# Substitutions in a nanobody against a STAS-like protein

The target was a STAS-like domain-containing protein from Limosilactobacillus, possibly a single domain of it.

Target sequence: MKKIIVKDLIKSDSATSPEKAEPLYNALVESVNNEEKVSVDFSNLVTITTAFFNSSIGKLYSTYSADTLNKFIKLDGKTLTTLQFDKLKLVMQNAKSKLSENDIQEEID

Starting nanobody, numbered sequentially along the chain: QVQLVESGGGLVQAGGSLRLSCAASGSIGPIIIRGWYRQAPGKQRELVAAILSLGAIHYADSVKGRFTLSRDNAKNTVYLQMNSLKPEDTAVYYCNVDADRDYWGQGTQVTVSS

Predicted starting complex, target first:
Amino acid sequence: MKKIIVKDLIKSDSATSPEKAEPLYNALVESVNNEEKVSVDFSNLVTITTAFFNSSIGKLYSTYSADTLNKFIKLDGKTLTTLQFDKLKLVMQNAKSKLSENDIQEEID
Amino acid sequence: QVQLVESGGGLVQAGGSLRLSCAASGSIGPIIIRGWYRQAPGKQRELVAAILSLGAIHYADSVKGRFTLSRDNAKNTVYLQMNSLKPEDTAVYYCNVDADRDYWGQGTQVTVSS
Repeated sequence: MKKIIVKDLIKSDSATSPEKAEPLYNALVESVNNEEKVSVDFSNLVTITTAFFNSSIGKLYSTYSADTLNKFIKLDGKTLTTLQFDKLKLVMQNAKSKLSENDIQEEID
Repeated sequence: QVQLVESGGGLVQAGGSLRLSCAASGSIGPIIIRGWYRQAPGKQRELVAAILSLGAIHYADSVKGRFTLSRDNAKNTVYLQMNSLKPEDTAVYYCNVDADRDYWGQGTQVTVSS
């Protein structure tokens, strides 16, 4: 299983903006389109925002079914702090609503 | 109308085990989040364990290594196996399922006597 280390991929310990999320989003799209399983590692990030999570992870739900994403993408929840996990949870909850996605574009934590 | 049916709570001695279960009754949409929260008297509700879409499982630090979250997708059921229970685990435990909307169970009391 391919492993993506977010800190290395974005070359920063601050996962704070939609622009910084783009490399992760693109890598996940590539893995799903190639039918390759991938694990995402969030270790050693000082800051992760809901904007980053939405633009890298939440955005995938606009293109792919939940079943497809669940088949190929595994997020390593143990590499998140509880606070970071709560931000991911909020983004996942809002990914099912287009109106809520607009609200996530703003930093809310 | 969807309801969450919680079971498995009760009174147990310290060091004991309980298994909570939460089954969704009715038809729900794609499930994004399933998990357990707890609330002790005079405290705020806190996350115990949850599994998100994409397999992200998280446990509160206070329960890691003692509690195990599992699921049976065919039955729309999530389980919380609680081992090595301590008096500080005493709380009302709430099942949470977020799918087409956010569903909460009625709560089941877990009491751990010393």

All structures and outcomes here were computed predictions, and none was tested experimentally.

## H58Y/D102P

In the binder's CDR2, H58 hydrogen-bonded to target T82 and lay against T82 and F85, while D102 in CDR3 had no lasting target contact. The mutant was predicted to bind on par with the parent sequence, the best design so far, and was not kept. Y58 reproduced the histidine's contacts and P102 made none, suggesting that either polar aromatic ring could serve at position 58.

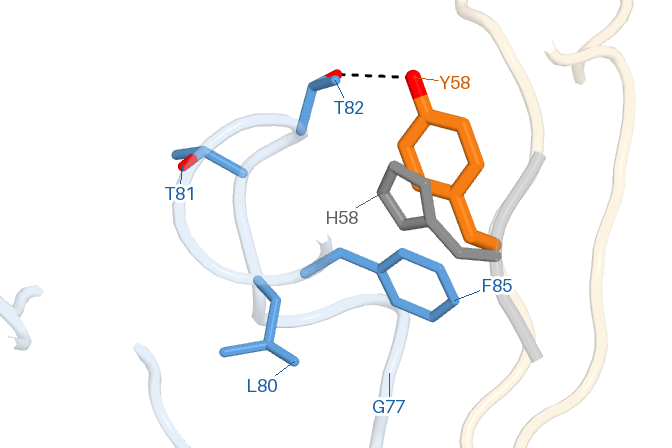
H58Y near target T81, T82 and F85, with the old side chain gray, the new one orange and target residues blue. The close-ups each come from a single predicted structure, whose polar contacts are dashed; the text counts only contacts that most of the models share.

## I57F

Binder I57 in CDR2 only grazed target G77, K78 and F85. With phenylalanine there, the modelled hold was neither tighter nor looser, and the parent sequence stayed. F57 formed a backbone hydrogen bond with target K78, an interaction that needs no particular side chain.

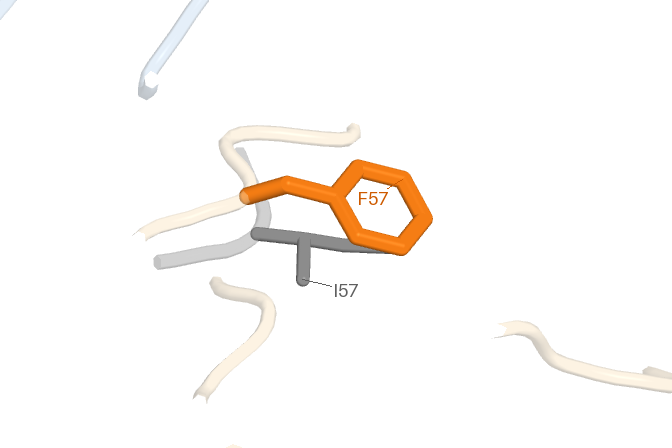
I57F, with no target residue near enough to draw.

## S53L/A99S

Binder S53 in CDR2 brushed target Y61, N70 and M92, and the backbone of A99 in CDR3 hydrogen-bonded to target K96. These substitutions strengthened the predicted complex, and the mutant became the parent sequence.

L53 settled against target M92, as did binder L52, while S99 kept the backbone bond. Extra hydrophobic cover for the methionine was a plausible cause, although neither substitution was tried alone.

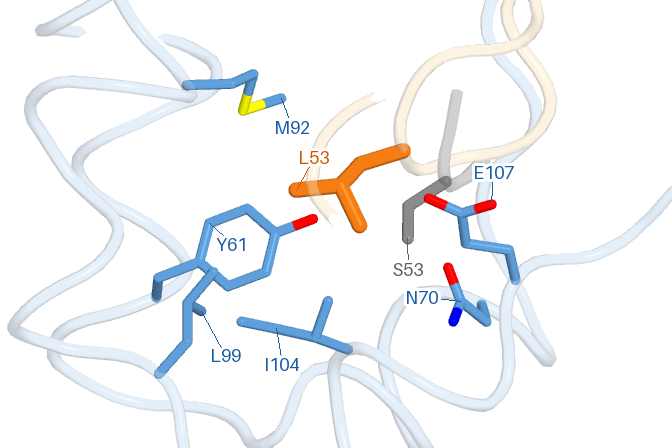
S53L among target residues including Y61, N70 and M92.

## I31H/D100W

Binder I31 in CDR1 had no stable target contact, and D100 in CDR3 only skimmed target K96. Predicted binding came out weaker than for the parent sequence, so the pair was dropped. Neither new ring gained a substantial contact, and binder I33 lost touch with target F85. The cost could not be assigned to either substitution.

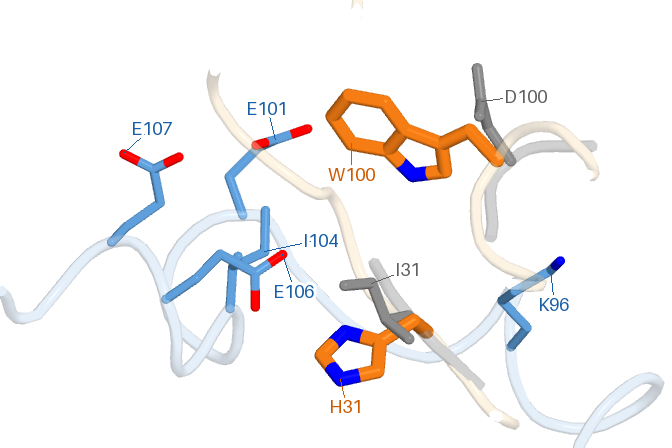
I31H/D100W with target residues including K96, I104 and E107.

## P30I/S99P

Binder P30 in CDR1 made no persistent target contact, whereas S99 bonded to target K96 through its backbone. The mutant was predicted to be far looser and was discarded. It had no reliably placed binding pose. Proline restricts the backbone and lacks an amide hydrogen, so P99 may have disturbed CDR3, but losing P30 could also have mattered.

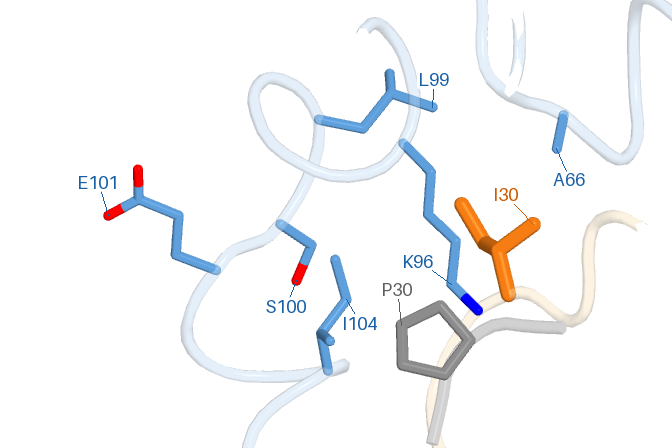
P30I with target residues including A66, K96 and L99.

## I31W

This substitution put tryptophan at binder I31, which had no regular partner on the target. The predicted hold became much looser, and the parent sequence was retained. No dependable pose emerged, and the old contacts did not explain why. Since the mutant containing H31 also fared worse, aromatic rings may have suited this part of CDR1 poorly.

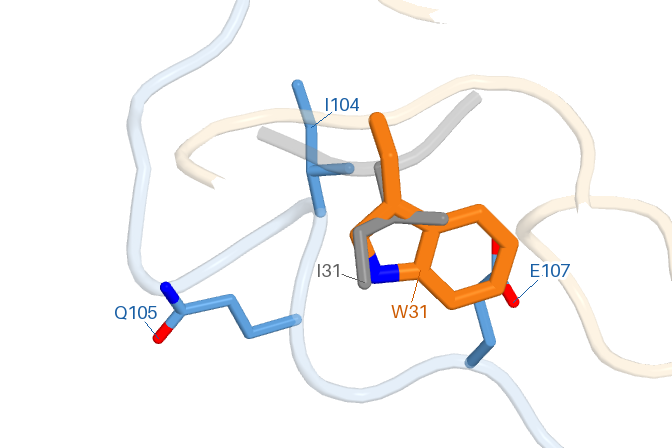
I31W laid onto the parent's pose, near target I104, Q105 and E107.

## I33M

Binder I33 in CDR1 rested against target F85 and K89. Owing to I33M, the modelled complex strengthened, and the substitution was carried forward.

M33 lay against K89 alone, so added contacts did not account for the gain. Unbranched, flexible methionine may simply have fitted better along the nonpolar stem of the lysine.

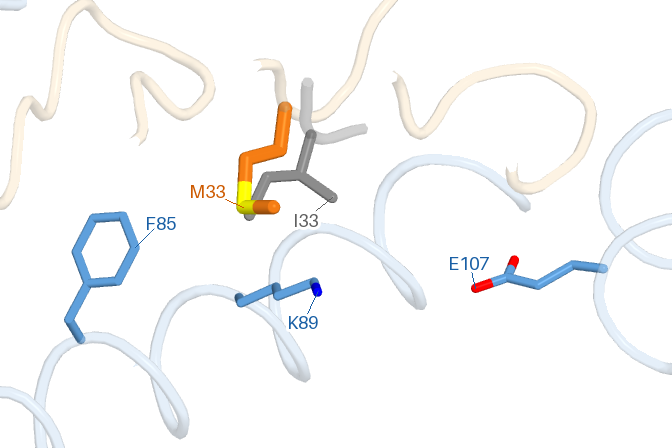
I33M with target F85, K89 and E107.

## I32M/Y59F

Binder I32 in CDR1 pressed against target M92 and K96, and Y59 in CDR2 lightly touched target K78. With both replaced, binding was expected to be weaker, and neither substitution was kept. M32 shifted to target K89 and Q93, while F59 had no sustained contact. Uncovering M92 or removing the tyrosine hydroxyl could each have contributed.

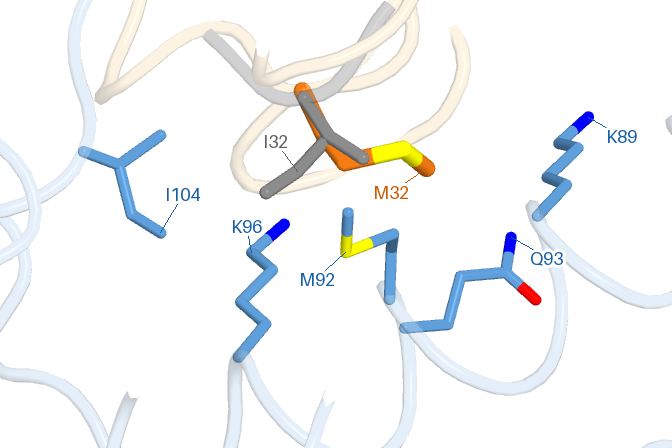
I32M with target residues including K89, M92, Q93 and K96.

## A56R

Binder A56 in CDR2 sat at the edge of contact with target L75, G77, F85 and L88. The mutant was predicted to bind far more loosely than the parent sequence and was set aside.

The nanobody adopted a different pose, with R56 forming a salt bridge to target D86. The original, largely nonpolar niche probably had no room for a long, charged side chain.

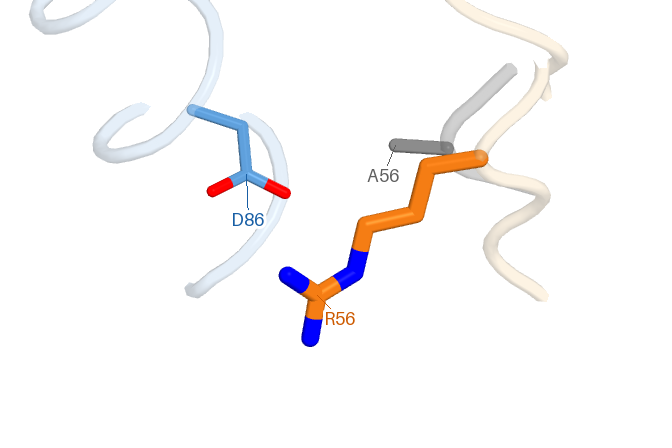
A56R and target D86, with the old binder laid onto the new pose.

## L52P

Binder L52 in CDR2 nestled among target F85, L88, K89 and M92. Proline loosened the predicted hold greatly and was not adopted. The mutant could not be positioned on the target with confidence. Proline probably fell short of the helical surface that leucine covered, and may also have distorted the loop.

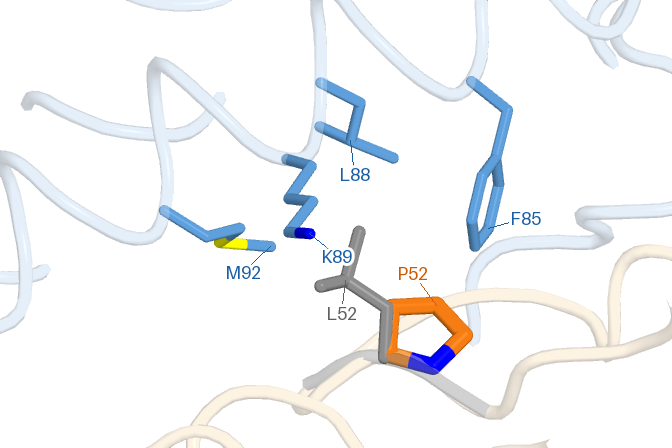
L52P laid onto the parent's pose, with target F85, L88, K89 and M92.

## L52I

Here the same binder leucine, spanning target F85, L88, K89 and M92, was exchanged for its isomer. The computed complex weakened sharply, so leucine stayed.

I52 reached only F85 and L88. Binder L53 gained target Y61, but binder H58 lost a hydrogen bond to the backbone of target L80. Together with L52P, this suggested that the site needed leucine's shape and reach as well as its hydrophobicity.

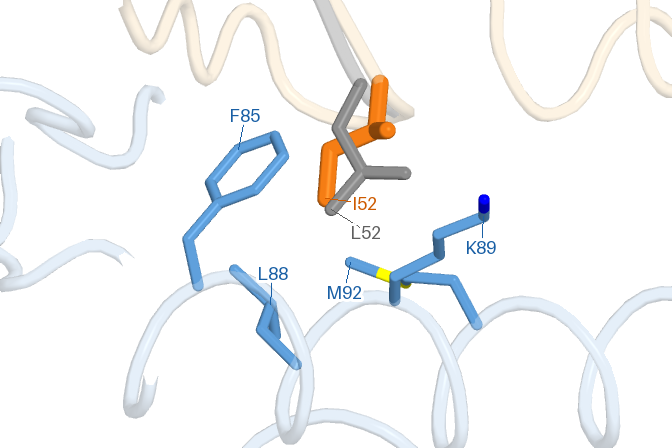
L52I with target F85, L88, K89 and M92.

## P30Y/D100I

In the parent sequence of this round, binder P30 grazed target D103 and binder D100 grazed target K96. Predicted binding came out weaker, and the mutant was dropped.

Y30 leaned on target A66 and K96, while I100 only brushed target S100. Both mutants that made binder D100 hydrophobic fared worse, hinting that its charge was useful, although each carried a second substitution.

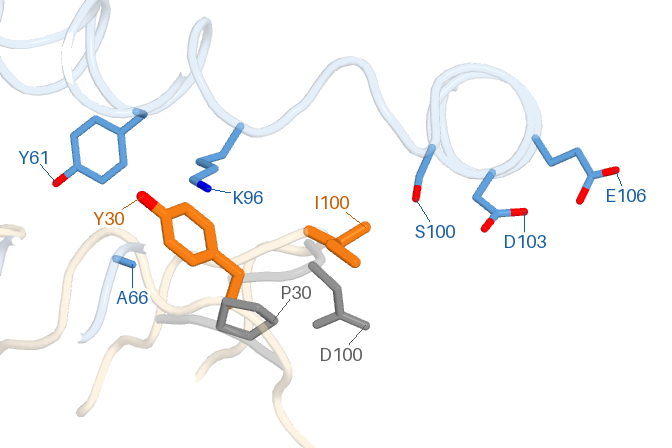
P30Y/D100I with target residues including A66, K96, S100 and D103.

## L54V

Binder L54 in CDR2 fitted among target L69, N70, L75 and M92, and its backbone hydrogen-bonded to that of L75. The mutant was predicted to be much looser than the parent sequence and was not kept. No trustworthy pose was found. Valine, shorter and branched next to the backbone, probably filled this pocket poorly.

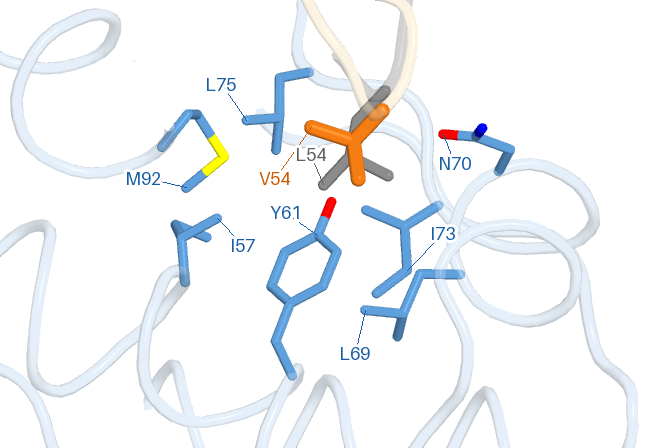
L54V with target residues including L69, N70, L75 and M92.

## L54I

Isoleucine preserved the size of binder L54, which contacted target L69, N70, L75 and M92. The modelled hold was far looser, and the parent sequence stood.

I54 met target I57, L69, I73 and L75, but missed M92. Binder residues 53 and 54 made backbone bonds to target N70, while the hydrogen bonds from CDR2 to the backbones of target L75, K78 and L80 disappeared. As with valine, branching at the beta carbon probably kept the loop from seating properly.

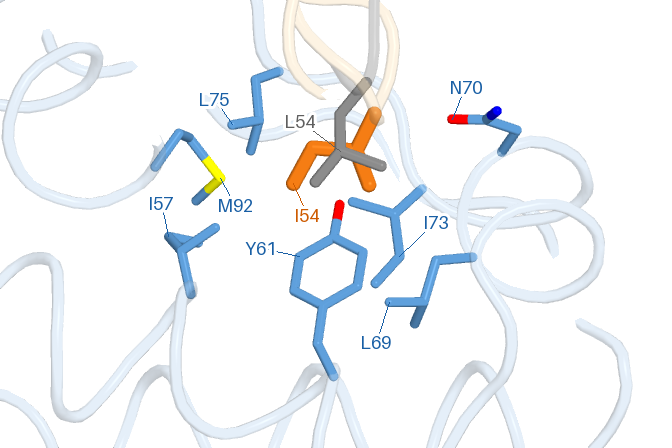
L54I with target residues including I57, L69, I73, L75 and M92.

## P30R/G55D

Binder P30 lay just within reach of target D103, and G55 in CDR2 skimmed target K74 and L75. The two substitutions strengthened the predicted complex and entered the parent sequence.

D55 lay against target K74 and formed a salt bridge with it, whereas R30 merely brushed target K96. Charge pairing beside the hydrophobic pocket was the likelier explanation, though no single mutant confirmed it.

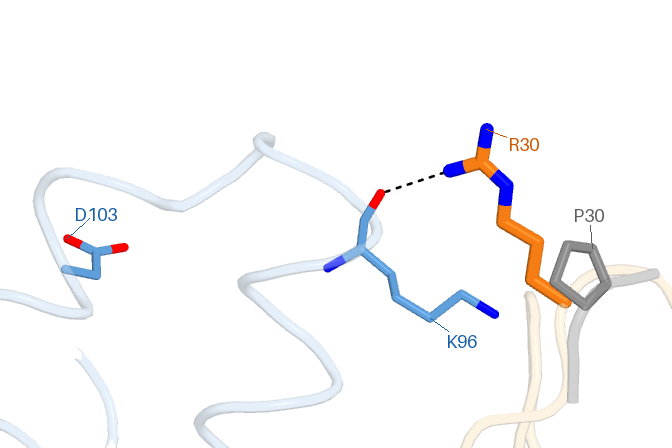
P30R with target K96 and D103.

## A50G

The methyl group of binder A50 in CDR2 rested on target F85. With glycine, predicted binding was about equal to that of the parent sequence, which was retained. G50 hardly reached F85, and binder L54 gained a contact with target I73. The methyl seemed dispensable, perhaps because other binder residues also covered F85.

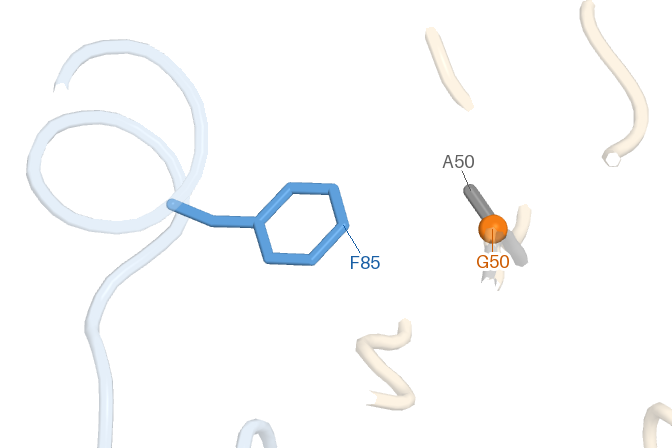
A50G with target F85.

## The final design and the target's preferences

The best design carried P30R/I33M/S53L/G55D/A99S. It was predicted to bind far better than the starting nanobody, with a confidently modelled interface.

Final sequence: QVQLVESGGGLVQAGGSLRLSCAASGSIGRIIMRGWYRQAPGKQRELVAAILLLDAIHYADSVKGRFTLSRDNAKNTVYLQMNSLKPEDTAVYYCNVDSDRDYWGQGTQVTVSS

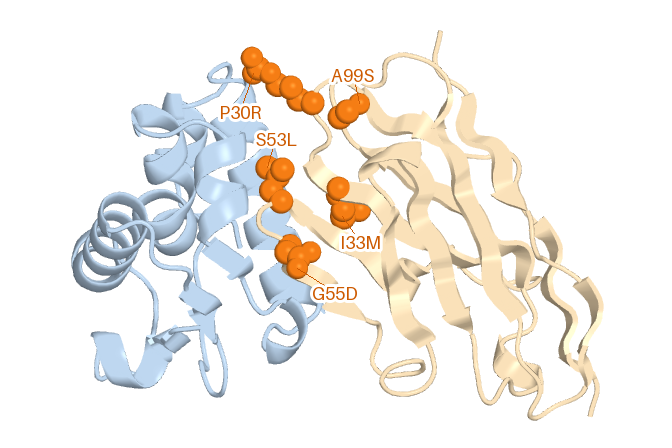
The final complex, with the target pale blue, the binder pale orange and side chains that differ from the start as orange spheres.

The predictions favored an interface built around CDR2, above all two binder leucines. L52 covered target F85, L88, K89 and M92, and L54 occupied the pocket formed by target L69, N70, L75 and M92. Binder I32 and L53 added hydrophobic cover for M92, while flexible M33 lay against target K89 and, in the final model, F85. Position 56, beside target L75, appeared to need a small residue.

Around this core, the favored design made polar contacts. Binder D55 paired with target K74, and binder D98, never varied, paired with target K89 and hydrogen-bonded to Q93. The backbones of binder L54 and I57 bonded to those of target L75 and K78. Histidine or tyrosine at binder position 58 could engage target T82 and F85, and positions 50 and 57 tolerated the substitutions tried.

The predictions argued most strongly against beta-branched residues at binder positions 52 and 54, proline at 52, arginine at 56 and tryptophan at 31. With less certainty, because the substitutions came in pairs, they also disfavored proline at 99, hydrophobic residues at 100 and methionine at 32.